# Side-chain requirements of a minibinder for a Bacillota glyoxalase

The site on this glyoxalase from Bacillota posed a mixed chemical problem: numerous glutamates and aspartates, which are costly to strip of water, lay among nonpolar side chains on helices and loops. All structures and binding effects described here were model predictions, and experiments might show otherwise.

Target sequence: MYDKLTIKAFLDNQLKLFPEKVAEDEQEAAEFLEDVCATVCKNKKEVMEYLEDAMDISGMSEEEILSSEEVFAIGDGRYLIVEG

Starting binder sequence: SRELERSSFALRPNARVEGILVRTLRGKKGWRITIVVRYIDENGERRMFVAQIDVAEENVEELRRRVREEARDLPEEVREALRRVVERILRLIQ

Backbone model:
Amino acid sequence: MYDKLTIKAFLDNQLKLFPEKVAEDEQEAAEFLEDVCATVCKNKKEVMEYLEDAMDISGMSEEEILSSEEVFAIGDGRYLIVEG
Amino acid sequence: SRELERSSFALRPNARVEGILVRTLRGKKGWRITIVVRYIDENGERRMFVAQIDVAEENVEELRRRVREEARDLPEEVREALRRVVERILRLIQ
């Protein structure tokens, strides 16, 4: 399950993944995030470790990786990763 | 610029299917395909269908079977729209 801050981060920024909104409210956002098994990382180090396993990030700086379309800053130091 | 290939698109195929969103992500050994369908069910209620399917580079045609199975219980108009979307996806990633 995803907390309210995580859901808000997706709702506010989802257009970087899709040309139109996937979710119009918290319920739809929670449903989508669960269906794609989105991952919450506790900090930047976890983001780096997670993405290195999932994608080819060689040659990318930390700033470039954290700016990836799949990475959503939650606002409290955590990050949401949506690979879809 | 990132090394991985990404694309997305949206369709509004008919009044019952309010929208279909697709995102394709090229991975190391194939593709991850995300399809989101927003539709109106038989009771007039808004619904969301999400499929996230990984297909191997050498067997992308498996996408047809995987989507058909996951969508088997959806209304016919939605299943018809998904069949067309799958063909469009296959043209994009092949």

The 94-residue binder faced the target with four strands and their adjoining loops. Each mutant was made from, and compared with, the best design up to that point, termed the current lead.

## The strand face and N-terminal loop

Once R32T+V50F was introduced, the predicted interaction weakened sharply. Binder Arg32 had formed a salt bridge with target Glu83, and Val50 had rested against target Phe32 and Asp35. The mutant could not be placed reliably, and either the lost charge or the added bulk could have been responsible.

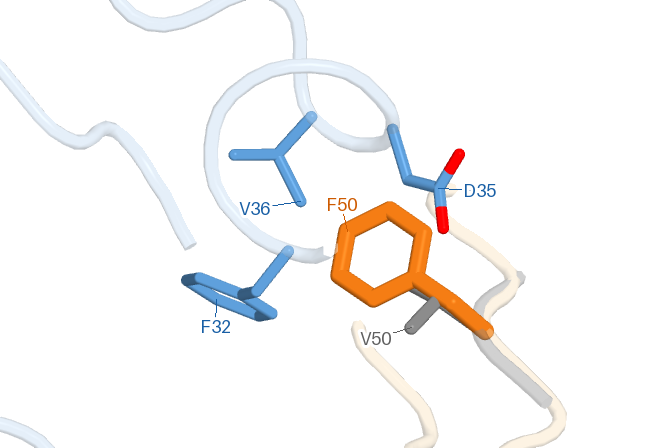
V50F overlaid on the earlier pose near target Phe32, Asp35 and Val36, with the old side chain gray, the new one orange and target residues blue. In every panel, a dashed line is a polar contact in that particular model; a bond that most other predictions lack is treated as absent in the text.

Predicted affinity for R23N was severely compromised. From the second strand, binder Arg23 had paired with target Glu69 and Glu70, hydrogen-bonded to the Leu17 and Gly84 backbones and lain against Phe18. Asparagine was probably too short to span these partners, and no dependable binding arrangement emerged.

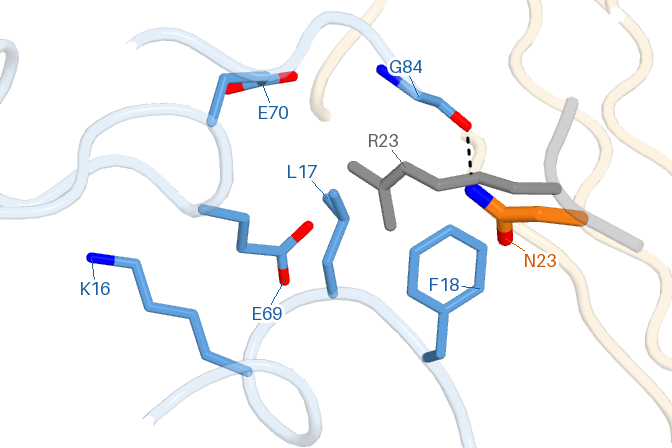
R23N near target Leu17, Phe18, Glu69 and Glu70.

Binding was modelled for R6N+T34S, which hurt it badly. The mutations removed the first-strand arginine that paired with target Glu70 and trimmed the third-strand threonine that touched target Gly84. The binder's position became uncertain, and the two effects could not be separated.

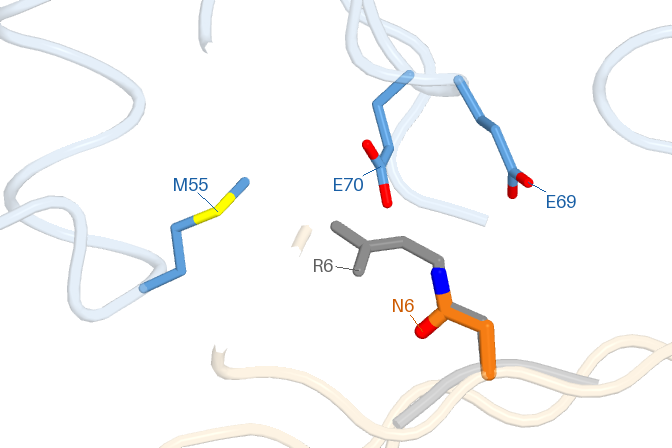
R6N near target Met55, Glu69 and Glu70.

With L4I, predicted binding went up, and this mutant became the current lead. In the binder's N-terminal loop, leucine had touched target Met55, whereas isoleucine also reached Met60, perhaps because its branching suited this nonpolar patch. Elsewhere, binder Lys28 gained contact with target Asp56, and Arg23 lost its hydrogen bond to target Gly84.

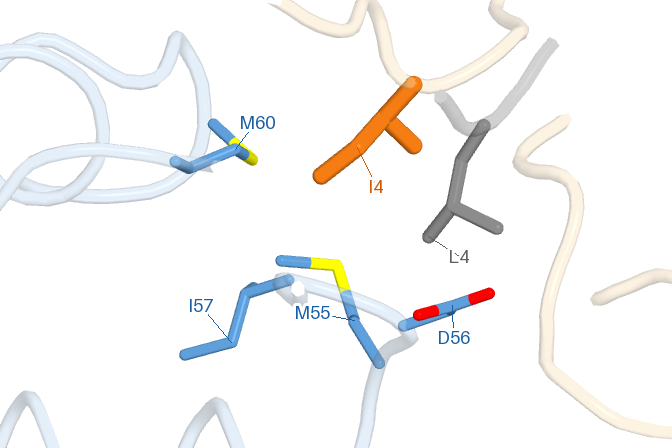
L4I near target Met55, Asp56 and Met60.

The computed outcome of R23M was a large loss of target engagement. Methionine retained much of arginine's length but could neither pair with target Glu69 and Glu70 nor donate a hydrogen bond to the Leu17 backbone. As with asparagine, no reliable complex resulted, suggesting a need for the charged guanidinium group.

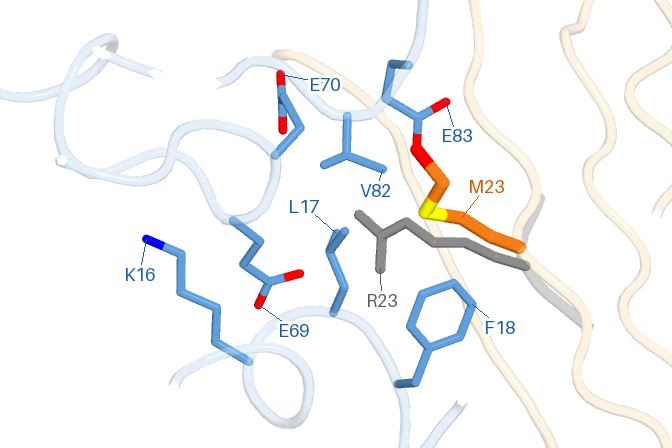
R23M near target Leu17, Phe18, Glu69 and Glu70.

## Around the target's Phe18–Val22 loop

R38Q was expected to strengthen the complex and was carried forward. On the third strand, binder Arg38 had formed a salt bridge with target Glu28 and a hydrogen bond to the Val22 backbone. Glutamine gave up the bridge but bonded to the backbones of both target Lys21 and Val22, apparently a worthwhile exchange. Binder Leu21 also lost contact with target Glu20.

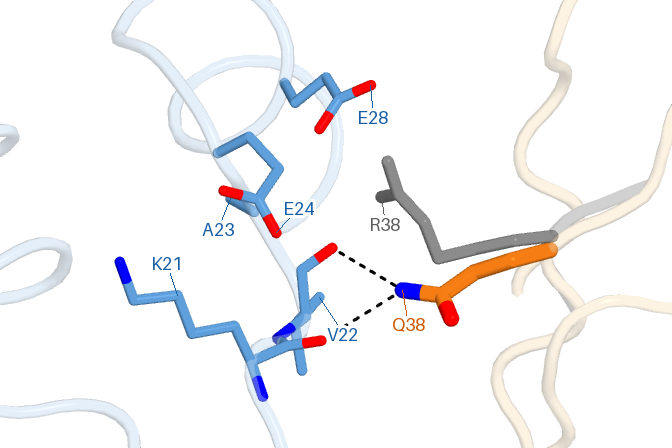
R38Q near target Lys21, Val22 and Glu28.

After A10R+V50H was introduced, the modelled interaction weakened greatly. Binder Ala10 had sat against target Glu20, and Val50 against target Phe32 and Asp35. Both replacements were larger and may have crowded the interface, but the mutant gave no trustworthy pose, and neither mutation was isolated.

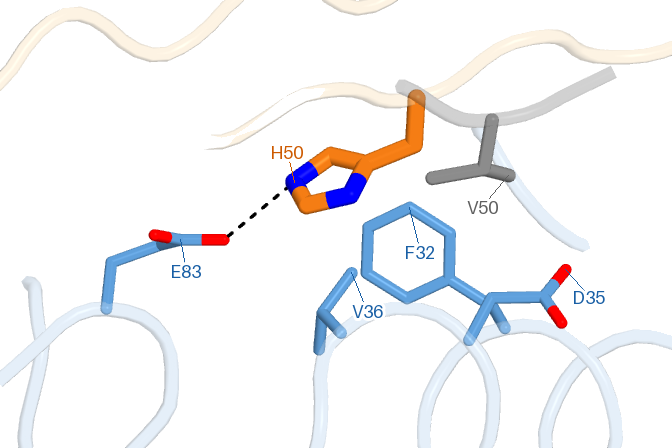
V50H near target Phe32, Asp35 and Val36.

Computed affinity for Q38F was heavily compromised. The ring lay against target Val22 but could not replace glutamine's hydrogen bonds, supporting the inference that this position served to bond to the target backbone. Binder Leu21 regained target Glu20, while Met48 lost contact with target Val22 and Glu28.

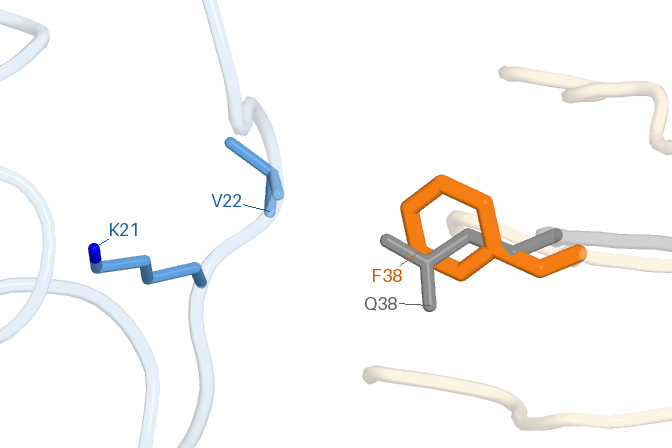
Q38F near target Lys21 and Val22.

L21F hurt predicted binding. On the second strand, phenylalanine kept leucine's contacts with target Phe18 and Val22 and added Glu20. However, binder Gln38 lost its bond to target Lys21, and Met48 lost contact with target Val22, so the larger ring may have disturbed its neighbors.

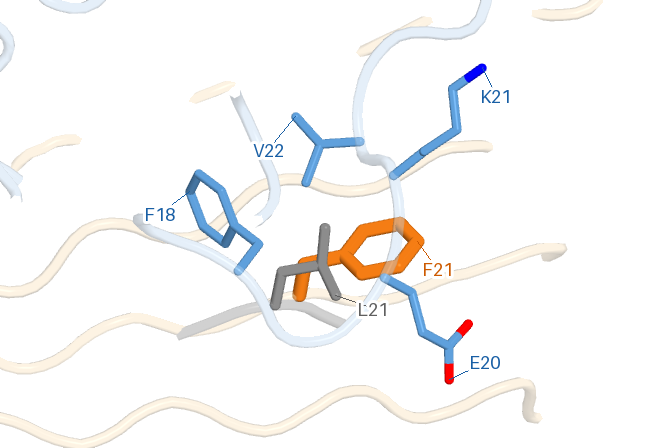
L21F near target Phe18, Glu20 and Val22.

## Binder loops and flanking strand positions

For E3G+G27K, modelled binding went up, and both mutations entered the current lead. Binder position 3 had no persistent target contact before or after, while loop position 27 went from none to a salt bridge with target Glu83. That bridge was a plausible contributor, but removal of Glu3 near an acidic target could also have mattered.

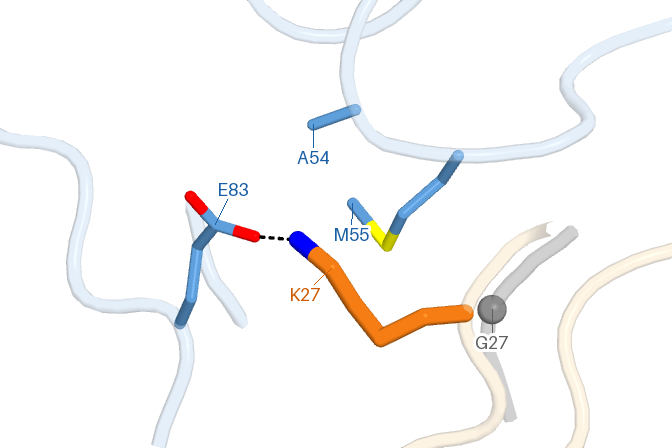
G27K near target Ala54, Met55 and Glu83.

The predicted result of M48R was a loss of engagement. On the fourth strand, methionine had covered target Val22, Glu28 and Phe32; arginine bonded to the Val22 and Glu28 backbones and paired with Glu31. Binder Lys27 gained target Ala54, but binder Ala10, Leu21 and Val36 lost target Glu20, Val22 and Phe32, respectively. The polar gains apparently did not outweigh the lost packing.

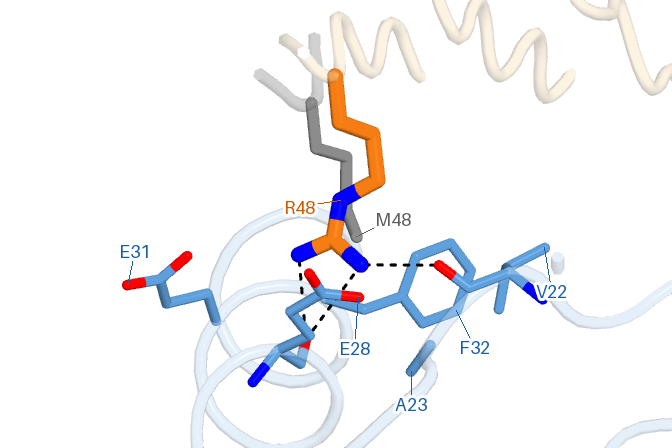
M48R near target Val22, Glu28, Glu31 and Phe32.

R2K was expected to leave the complex essentially unchanged and was not retained. Binder Arg2 had only grazed target Met60, and lysine made no lasting contact, so little seemed to depend on this loop residue.

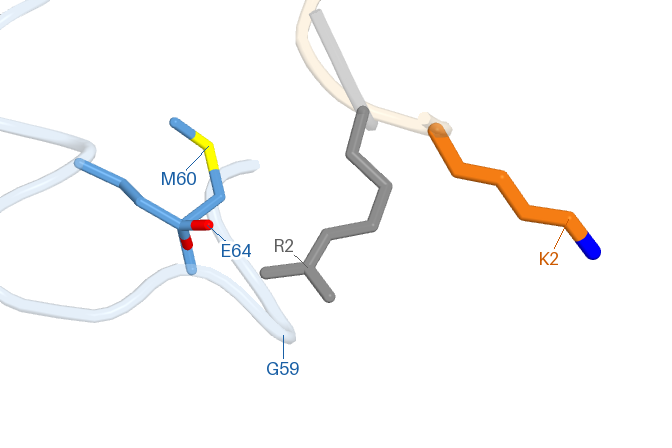
R2K near target Gly59, Met60 and Glu64.

When L21F was introduced again, now alongside E3G+G27K, the predicted interaction weakened sharply. The ring again added target Glu20 to its Phe18 and Val22 contacts, while binder Ala10 lost Glu20. Crowding remained plausible, although these small changes did not explain the size of the decline.

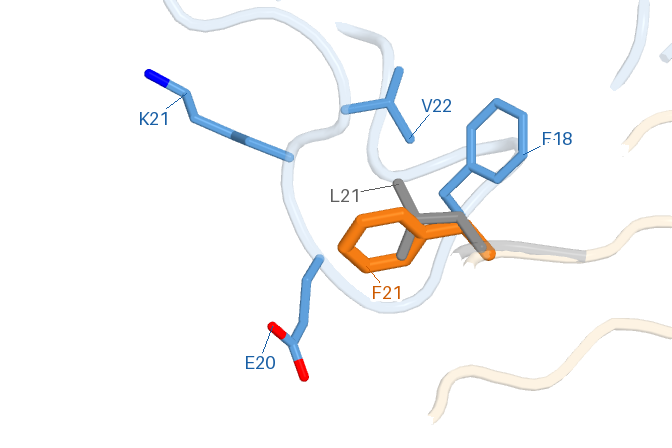
L21F beside target Phe18, Glu20, Lys21 and Val22.

## The fourth strand and the target's Ala54–Met60 segment

Modelled affinity for Q52N was about the same, and the current lead stood. Asparagine preserved glutamine's contact with target Val36 and added a hydrogen bond to its backbone. Binder Leu25 and Lys27 gained target Glu70 and Ala54, respectively, but Arg23 lost target Gly84 and Arg32 lost target Glu83, possibly cancelling the gains.

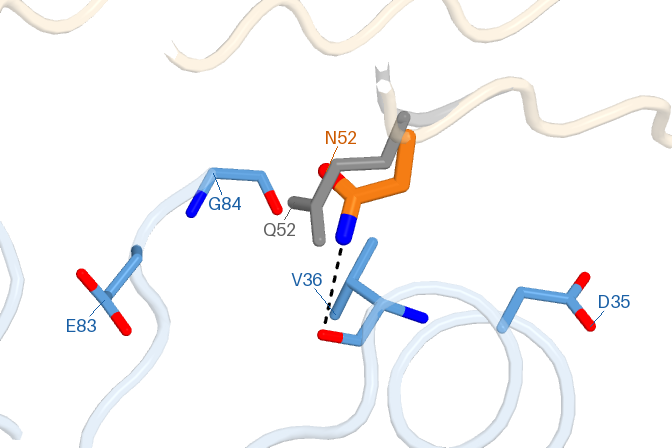
Q52N near target Asp35, Val36, Glu83 and Gly84.

Binding was computed for I4V, which neither helped nor hurt appreciably and was not kept. Valine held target Met55 but not Met60, and binder Arg32 no longer packed against target Glu83. The earlier benefit of isoleucine may therefore have owed more to β-branching, which valine shares, than to reaching Met60.

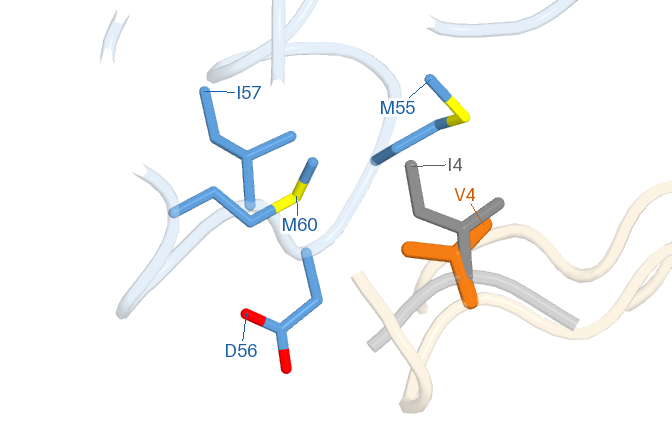
I4V near target Met55, Ile57 and Met60.

With Q52A, predicted binding rose, making this mutant the current lead. Alanine still touched target Val36. As with asparagine, binder Leu25 and Lys27 gained target Glu70 and Ala54, and Arg23 lost target Gly84. Here, however, binder Arg32 kept its salt bridge, and Lys28 formed a backbone-to-backbone hydrogen bond with target Ala54. The small side chain may have let the binder settle closer.

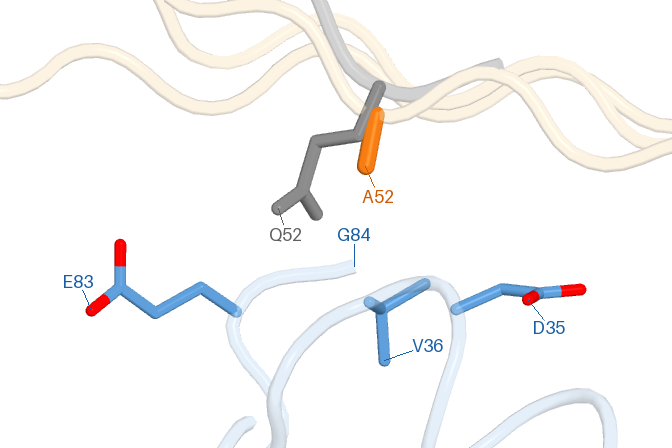
Q52A near target Asp35, Val36, Glu83 and Gly84.

On this background, the computed outcome of M48R was no clear change, and methionine was retained. Arginine again bonded to the target Val22 and Glu28 backbones, now pairing with both Glu28 and Glu31, but gave up Phe32. Binder Ala10, Leu21 and Lys27 lost target Glu20, Val22 and Ala54, respectively. Once more, polar contacts seemed to come at the expense of packing.

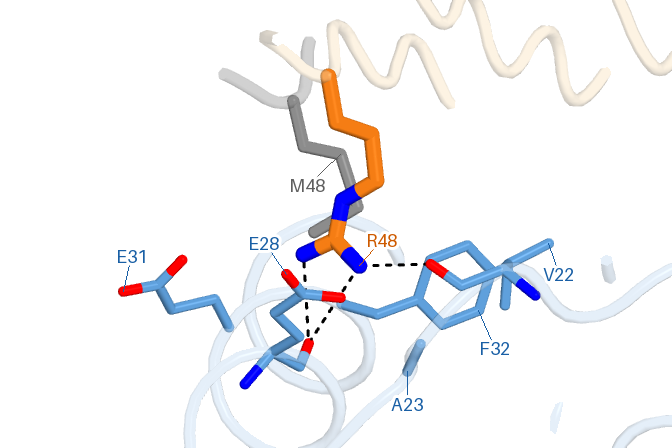
M48R beside target Val22, Glu28, Glu31 and Phe32.

## The helix behind the binding face

R66E was expected to leave the complex about as stable and was not adopted. Neither side chain at this position on the binder's first helix made steady target contact, which probably explained the tolerance of a charge reversal.

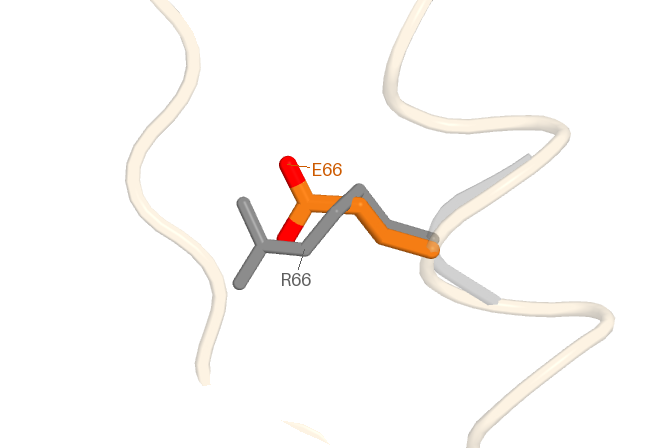
R66E, with no target residue close enough to be drawn.

Once R68D was introduced, the predicted interaction persisted largely unaltered, and the current lead was kept. This helix position also lacked steady target contact in either form. Binder Arg32 and Arg46 lost salt bridges to target Glu83 and Glu28, respectively, suggesting that those pairs were dispensable here.

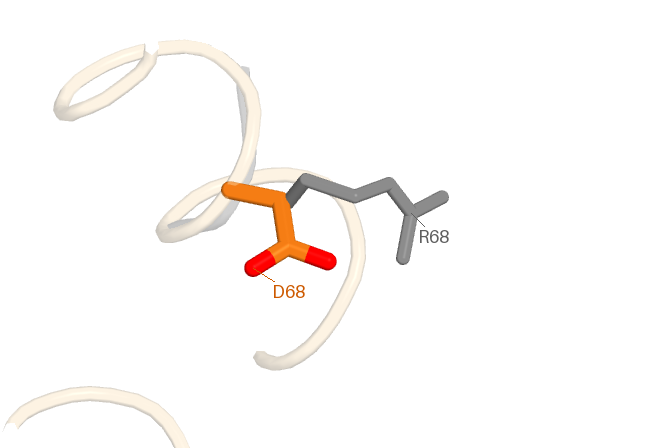
R68D, with no target residue near enough to be shown.

## The interface as a whole

The best design combined E3G+L4I+G27K+R38Q+Q52A and was predicted to bind far better than the starting design, with a confidently modelled interface.

Final binder sequence: SRGIERSSFALRPNARVEGILVRTLRKKKGWRITIVVQYIDENGERRMFVAAIDVAEENVEELRRRVREEARDLPEEVREALRRVVERILRLIQ

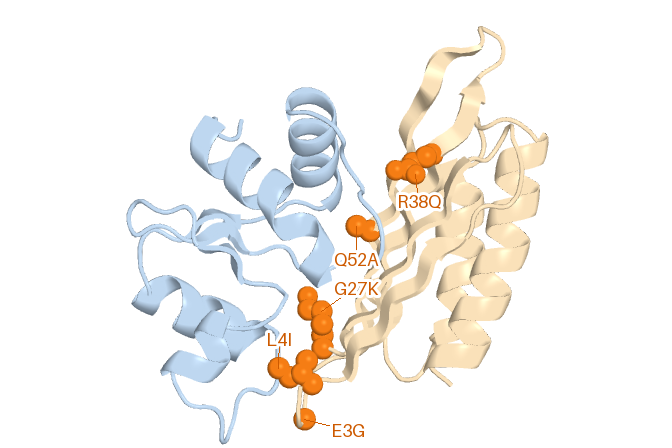
The final complex, with the target pale blue, the binder pale orange and side chains that differ from the start as orange spheres.

The predictions favored positive charge facing target Glu69, Glu70 and Glu83. The clearest case was binder Arg23, which neither asparagine nor methionine could replace; Arg6, Lys27 and Arg32 also met these glutamates but were changed only in double mutants. Along the target Lys21–Val22 backbone, the preferred residue at binder position 38 was glutamine, a neutral hydrogen-bond donor.

For packing, the predictions favored nonpolar, nonaromatic binder side chains: isoleucine or valine at 4, leucine at 21, methionine at 48, alanine at 52 and, less certainly, valine at 50. They argued against phenylalanine at 21 or 38 and, tentatively, against enlarging positions 10 and 50. Trading packing for salt bridges at 48 brought no predicted benefit, nor did the mutations at the peripheral positions 2, 66 and 68.